# Side-chain changes in a minibinder against a DUF5615 protein

The starting design was a 67-residue minibinder modelled against a bacterial DUF5615 domain-containing protein.

Target sequence: MTDIKLLADMNISPQTVTALQQQGLDIIRVSEVMDGTASDLEILEFARQENRVIVTQDLDFSMLLALGGYNKPSLITLRLSLTDPNIVTQKLIDTIPQVEQILTEGGAVTIEDASVRTRRLPMR

Starting binder sequence: QTTAEIFGSFPLALWDSYYEVKIRVTSKFPGMSNERLIKIVMTFKKYRGTKSDSEIENLFREKGYIQ

Computed backbone of the complex, before any changes:
Amino acid sequence: MTDIKLLADMNISPQTVTALQQQGLDIIRVSEVMDGTASDLEILEFARQENRVIVTQDLDFSMLLALGGYNKPSLITLRLSLTDPNIVTQKLIDTIPQVEQILTEGGAVTIEDASVRTRRLPMR
Amino acid sequence: QTTAEIFGSFPLALWDSYYEVKIRVTSKFPGMSNERLIKIVMTFKKYRGTKSDSEIENLFREKGYIQ
Repeated sequence: MTDIKLLADMNISPQTVTALQQQGLDIIRVSEVMDGTASDLEILEFARQENRVIVTQDLDFSMLLALGGYNKPSLITLRLSLTDPNIVTQKLIDTIPQVEQILTEGGAVTIEDASVRTRRLPMR
Repeated sequence: QTTAEIFGSFPLALWDSYYEVKIRVTSKFPGMSNERLIKIVMTFKKYRGTKSDSEIENLFREKGYIQ
């Protein structure tokens, strides 16, 4: 099992988080460690400090990483046509091992229906 | 033209391309720090559609992001 630690944005289903934990992944939800009023920037800073990879379904964290020129945290963004928790869970299980190195080193990974795209951080 | 008006003039589809947003934002505000630009962009995204550009501009001033 990978050494990657994950932080799930609130748009990731609790069912997905539970399923990944059952697979032995170190994943927690933002709501477990931060006030519900926390901004996306505060979440990003927490993830960087705790060396956690953010998992989300929107582009806000990608925009923050790009604007800020940060090299961490790494980011997984899901852009799927179907967001059923079982589909999201299976995509993450299948993809994380393939991208473990870039997530460790500092990268933004985008998971689509038929492709996985990666970009090293900082975004230029 | 105010900061909020500049952002509001970008096509809505542009905001789905964070790289293109970065290029346009940094070209329009070349002396502004990354940290300040982040706060401005995230505030605009939060309130666009619920506040007018003028209201958002006033919010930027209240928060000290712009003069």

All structures were computer-generated, and all binding effects were predicted from them rather than measured.

The binder laid its second and third helices over a largely hydrophobic target helix around Met63, Leu64 and Leu67. From the second helix, Tyr18 rested against the target's Leu59, Ser62, Met63 and Met123, and Val21 against Met63. Binder Tyr19 hydrogen-bonded to the target backbone at Arg124, as did binder Lys22 at Ala66 and Met123. From the third helix, Ile38, Val41 and Met42 covered the hydrophobic patch, while Lys45 formed a salt bridge with target Asp60.

Each variant was built on, and compared with, the best design so far, called the reference.

1. Binder alanine 13 and leucine 14, loop residues with no steady target contact, were both changed to aspartate. The pair produced tighter predicted binding than the starting design and was carried forward. Both aspartates only grazed target Leu59, while binder Met42 gained contact with target Met63 and binder Lys45 lost its salt bridge. These contacts did not clearly explain the gain, and neither change could be credited alone.

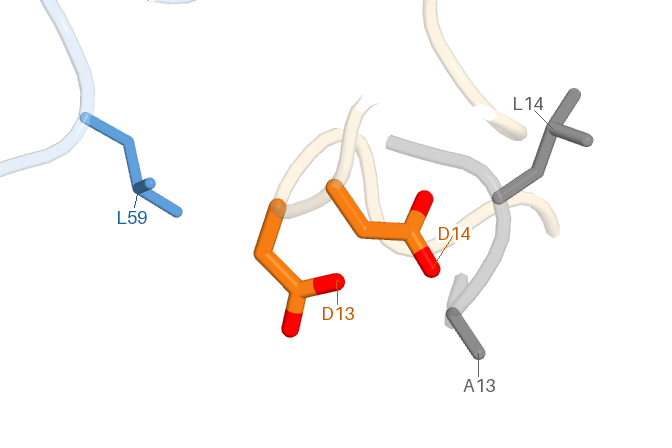
Alanine 13 and leucine 14 to aspartate near target Leu59, with the old binder laid onto the new pose, old side chains in gray, new ones in orange and the target in blue. The close-ups each come from a single predicted structure, whose polar contacts are dashed; some don't hold up in repeat predictions, and the text doesn't count them.

2. Glutamate 20, on the binder's second helix and without steady target contact, was changed to asparagine. According to the prediction, this variant bound better, and it became the reference. Asn20 made no steady contact either, but binder Asn34 now met target Leu67, and binder Tyr18 met target Ser62, as it had at the start. The benefit was probably indirect.

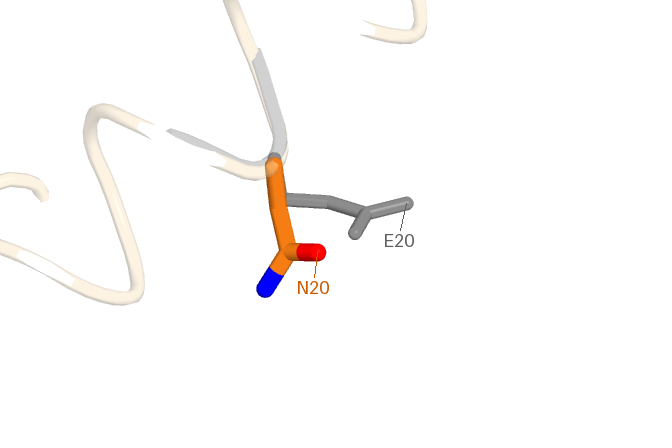
Glutamate 20 to asparagine, with no target residue close enough to draw.

3. Methionine 42, which lay against target Met63 from the binder's third helix, was changed to tyrosine. The variant was predicted to bind more loosely, so the reference stood. Tyr42 reached target Met63 and Leu64, while binder Tyr18 lost target Ser62. A rigid ring may have fitted this patch less well than a flexible methionine.

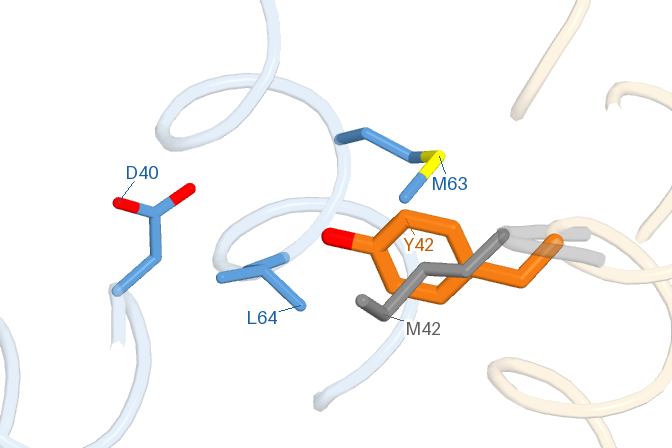
Methionine 42 to tyrosine, with target Asp40, Met63 and Leu64.

4. Binder tryptophan 15 was changed to lysine, and leucine 37 to tryptophan. From the second helix, Trp15 had spanned target Leu65, Ala66, Ala108, Arg119, Leu121 and Met123; from the third, Leu37 had touched target Leu67. With both applied, binding was expected to weaken greatly, and neither was kept. The binder could not be placed reliably. A charge on a mostly nonpolar surface, crowding near target Leu67, or both may have been responsible.

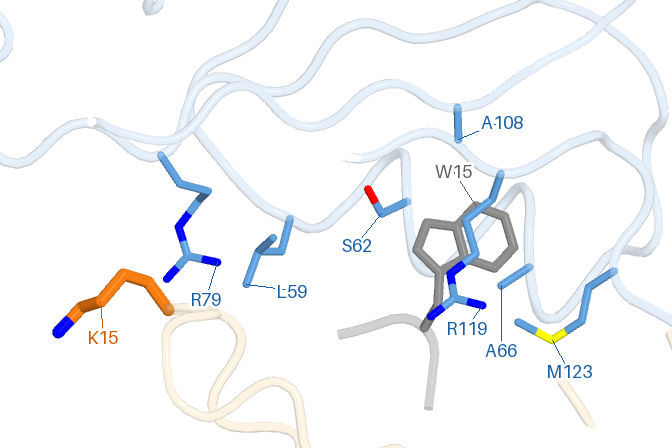
Tryptophan 15 to lysine, laid onto the earlier design's pose, near target Ala66, Ala108, Arg119 and Met123.

5. On the binder's third helix, asparagine 34 was changed to phenylalanine and valine 41 to alanine. Asn34 had touched target Leu67 and Gly68, hydrogen-bonding to the latter's backbone, and Val41 had covered target Met63 and Leu67. The resulting binder had a far weaker predicted grip and was set aside. No dependable binding arrangement emerged. Losing the hydrogen bond and shrinking the hydrophobic contact were both plausible causes.

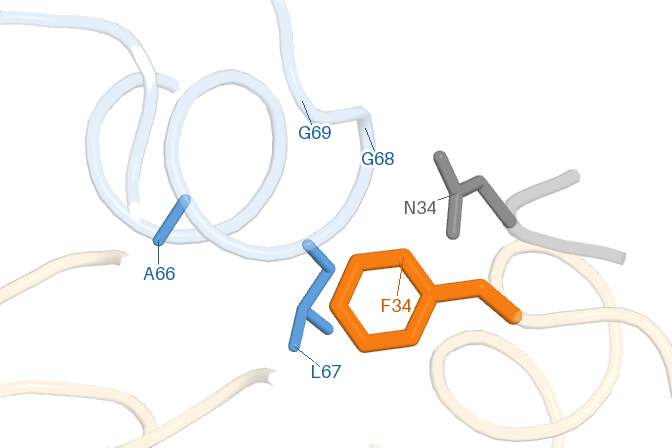
Asparagine 34 to phenylalanine, laid onto the earlier design's pose, with target Ala66, Leu67, Gly68 and Gly69.

6. Binder tyrosine 18, which in the reference touched target Ser62, Met63 and Leu67, was changed to isoleucine. This produced looser predicted binding, so tyrosine stayed. Ile18 met target Met63, Ala66, Leu67 and Met123, and binder Lys45 regained target Met63 and its bridge to Asp60. The contacts alone did not explain the decline, though a flat ring may have suited this surface better than a branched chain.

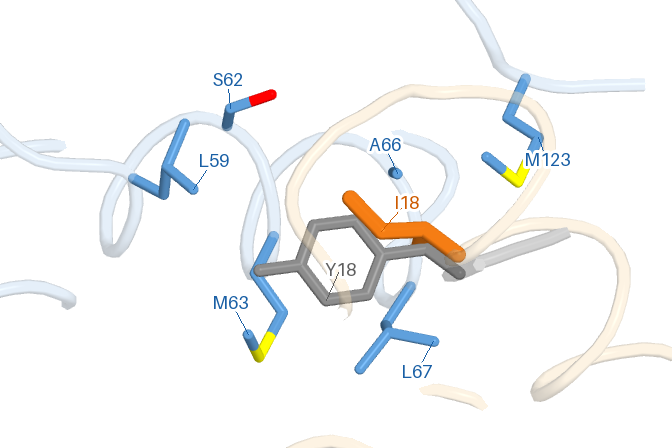
Tyrosine 18 to isoleucine, near target Ser62, Met63, Ala66, Leu67 and Met123.

7. Binder asparagine 34, the hydrogen-bond partner of target Gly68, was changed to leucine. According to the prediction, the variant bound worse than the reference, which was retained. Leu34 touched target Leu67, Gly68 and Tyr70, while binder Trp15 lost target Ala66 and Leu121, and binder Tyr18 lost target Ser62. Leucine is close to asparagine in size, but its side chain cannot hydrogen-bond, which suggested that the bond mattered.

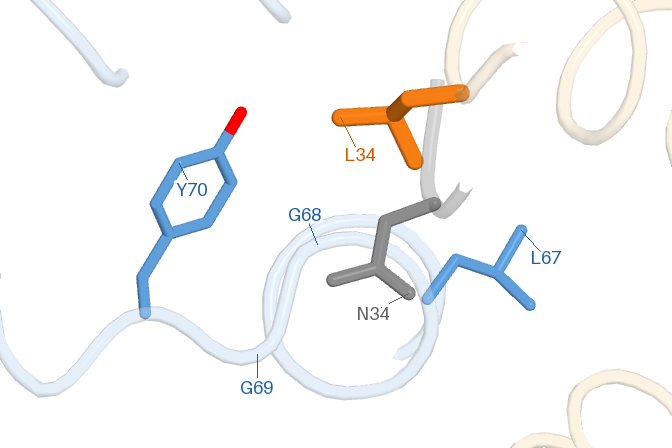
Asparagine 34 to leucine, with target Leu67, Gly68, Gly69 and Tyr70.

8. Binder tyrosine 18, lying across target Ser62, Met63 and Leu67, was changed to histidine. The variant was computed to bind far more loosely and was dropped. Its position on the target was too uncertain for contacts to be read. The smaller, more polar ring probably made a poor cover for the methionine and leucine beneath it.

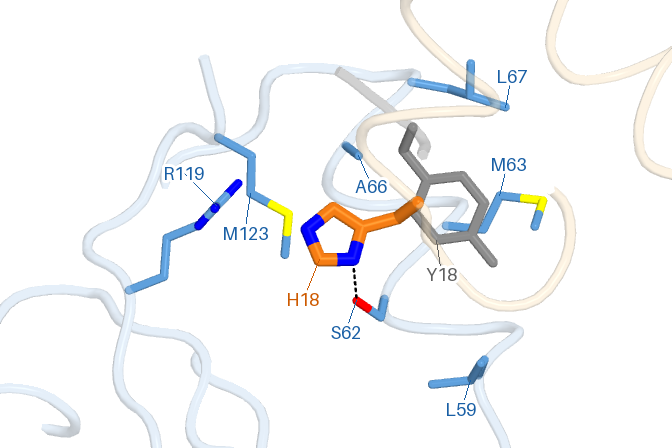
Tyrosine 18 to histidine, near target Ser62, Met63 and Leu67.

9. Binder tyrosine 18 was changed to valine, and lysine 22 to phenylalanine. Tyr18 had covered target Ser62, Met63 and Leu67, while Lys22 had lain against that leucine and hydrogen-bonded to its backbone. With these changes, binding was expected to weaken sharply, and the reference stood. The model gave no trustworthy placement. The lost ring at position 18 and the lost hydrogen-bond donor at 22 could each have contributed.

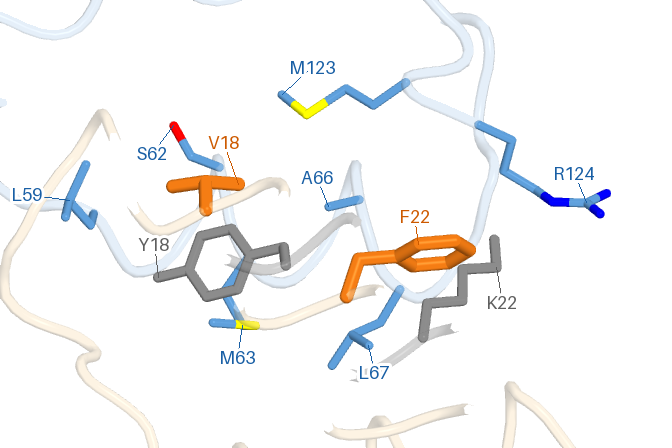
Tyrosine 18 to valine and lysine 22 to phenylalanine, near target Met63, Leu67, Met123 and Arg124.

10. Binder tryptophan 15 was changed to phenylalanine, lysine 22 to tyrosine and methionine 42 to histidine. The old residues had touched, respectively, the target surface around Ala66 and Met123, target Leu67 and target Met63. The combination yielded a much weaker predicted grip and was not kept. With no reliable complex to inspect, the loss could not be traced to any one change.

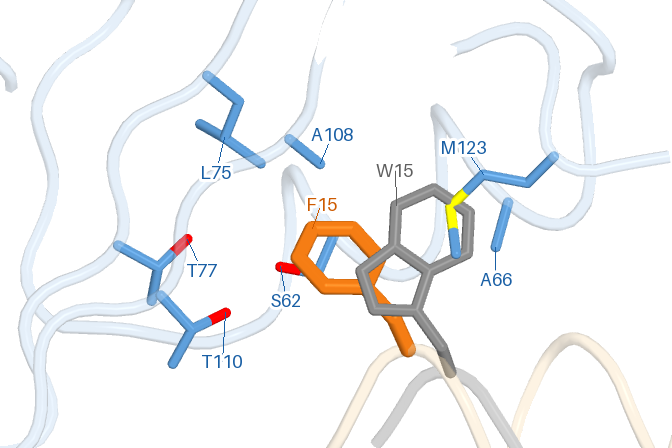
Tryptophan 15 to phenylalanine, near target Ser62, Ala66, Ala108 and Met123.

11. Binder tyrosine 18 was changed to serine, asparagine 34 to phenylalanine and isoleucine 38 to valine. All had touched target Leu67, with Tyr18 also on target Ser62 and Met63, Asn34 on Gly68 and Ile38 on Leu64. The changes produced far looser predicted binding and were discarded. The binder found no convincing position, perhaps because hydrophobic cover and a hydrogen bond were removed together.

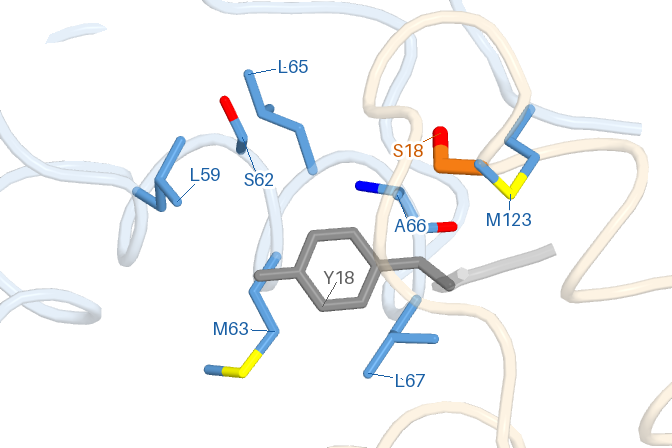
Tyrosine 18 to serine, laid onto the earlier design's pose, near target Ser62, Met63 and Leu67.

12. Binder asparagine 34, which touched target Leu67 and bonded to the Gly68 backbone, was changed to isoleucine. According to the prediction, this variant bound far worse, so asparagine remained. Ile34 touched only target Gly68, and target Ser62 now met binder Trp15 instead of Tyr18. As with leucine, the hydrogen bond was gone, and isoleucine's branching close to the backbone may have added a poor fit.

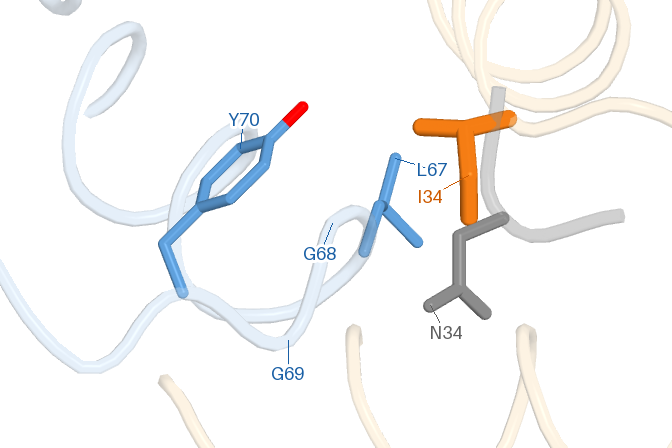
Asparagine 34 to isoleucine, with target Leu67, Gly68, Gly69 and Tyr70.

13. Binder tryptophan 15, spread over target Leu65, Ala66, Ala108, Arg119, Leu121 and Met123, was changed to isoleucine. The variant was predicted to bind far more tightly and became the reference. Ile15 sat against target Ser62, Ala66 and Met123. Binder Asp14 and Lys45 gained salt bridges to target Arg117 and Asp60, respectively, although binder Tyr18 lost target Ser62. A smaller hydrophobic side chain may have let the binder settle so that these charges could pair.

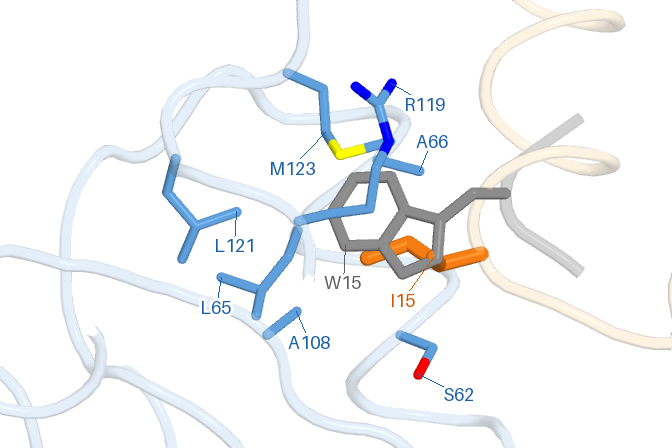
Tryptophan 15 to isoleucine, near target Ser62, Ala66, Arg119 and Met123.

14. Binder threonine 2 was changed to serine, phenylalanine 7 to isoleucine and glycine 49 to arginine. Phe7 lay in the first helix and the others in loops, none in steady contact with the target. With all applied, binding was expected to strengthen, and they were carried forward. The new residues also stayed off the interface, so contacts did not explain the gain.

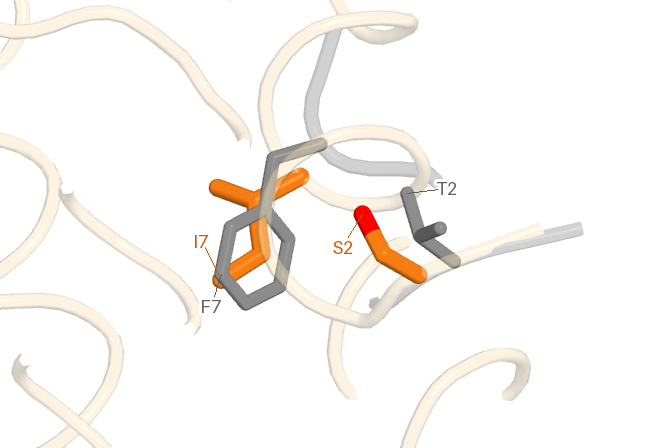
Threonine 2 to serine and phenylalanine 7 to isoleucine, with no target residue close enough to draw.

15. Serine 9, in the binder's first helix and lacking steady target contact, was changed to glutamate. This yielded a binder predicted to grip about as firmly as the reference, which stayed in place. Glu9 also made no lasting contact, probably the reason it mattered little, though binder Ile15 lost target Ala66.

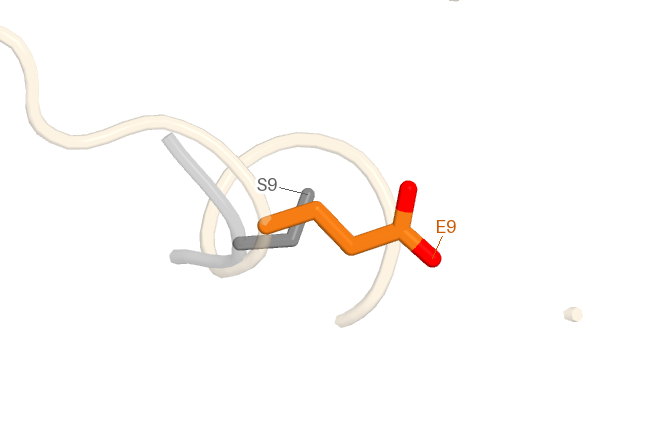
Serine 9 to glutamate, with no target residue close enough to draw.

16. Binder aspartate 13 was changed to glutamate, tyrosine 18 to valine and valine 41 to methionine. Asp13 had brushed target Leu59, Tyr18 had touched target Met63, and Val41 had covered target Met63 and Leu67. The changes produced looser predicted binding and were not kept. The Glu13 backbone hydrogen-bonded to target Arg79, Val18 met target Met63, Ala66 and Leu67, and Met41 kept its predecessor's partners. The decline matched other losses of Tyr18, but that change was not isolated here.

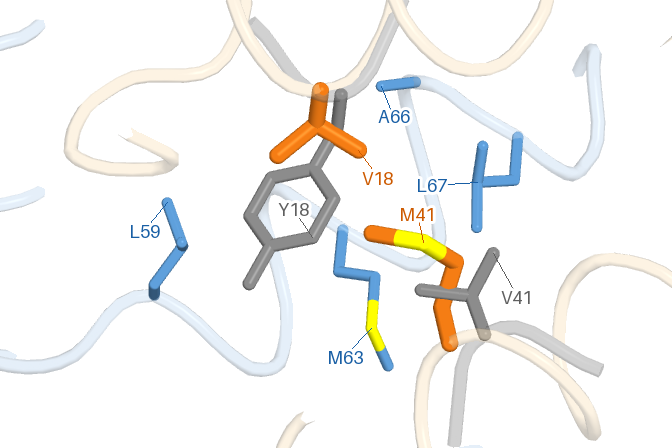
Tyrosine 18 to valine and valine 41 to methionine, with target Leu59, Met63, Ala66 and Leu67.

The best design overall was variant 14, predicted to bind far better than the start through a confidently modelled interface. It differed from the start in carrying Ser2, Ile7, Asp13, Asp14, Ile15, Asn20 and Arg49.

Final binder sequence: QSTAEIIGSFPLDDIDSYYNVKIRVTSKFPGMSNERLIKIVMTFKKYRRTKSDSEIENLFREKGYIQ

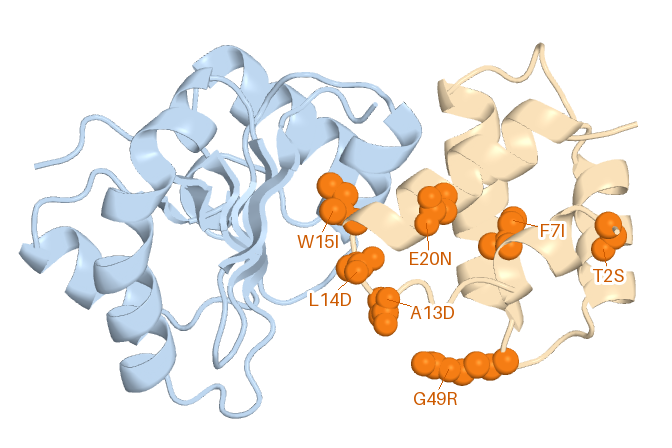
The whole final complex, with the target in pale blue, the binder in pale orange and side chains that differ from the start as orange spheres.

The predictions favored a binder that covered the target's Met63, Leu64, Ala66 and Leu67 with well-fitted hydrophobic side chains. In the binder, that meant isoleucine over tryptophan at 15, tyrosine at 18 and methionine over tyrosine at 42. Binder Tyr19, Leu37, Ile38 and Val41 completed the cover, though none was changed alone.

Around that core, the favored design made polar contacts. Binder Asn34 and Lys22 hydrogen-bonded to the target backbone at Gly68 and Leu67, and binder Asp14, Asp16 and Lys45 paired with target Arg117, Arg119 and Asp60, respectively. The predictions argued against replacing Tyr18 with a smaller residue, putting a hydrophobic residue at 34, or assuming that a side chain touching more of the target would hold it better.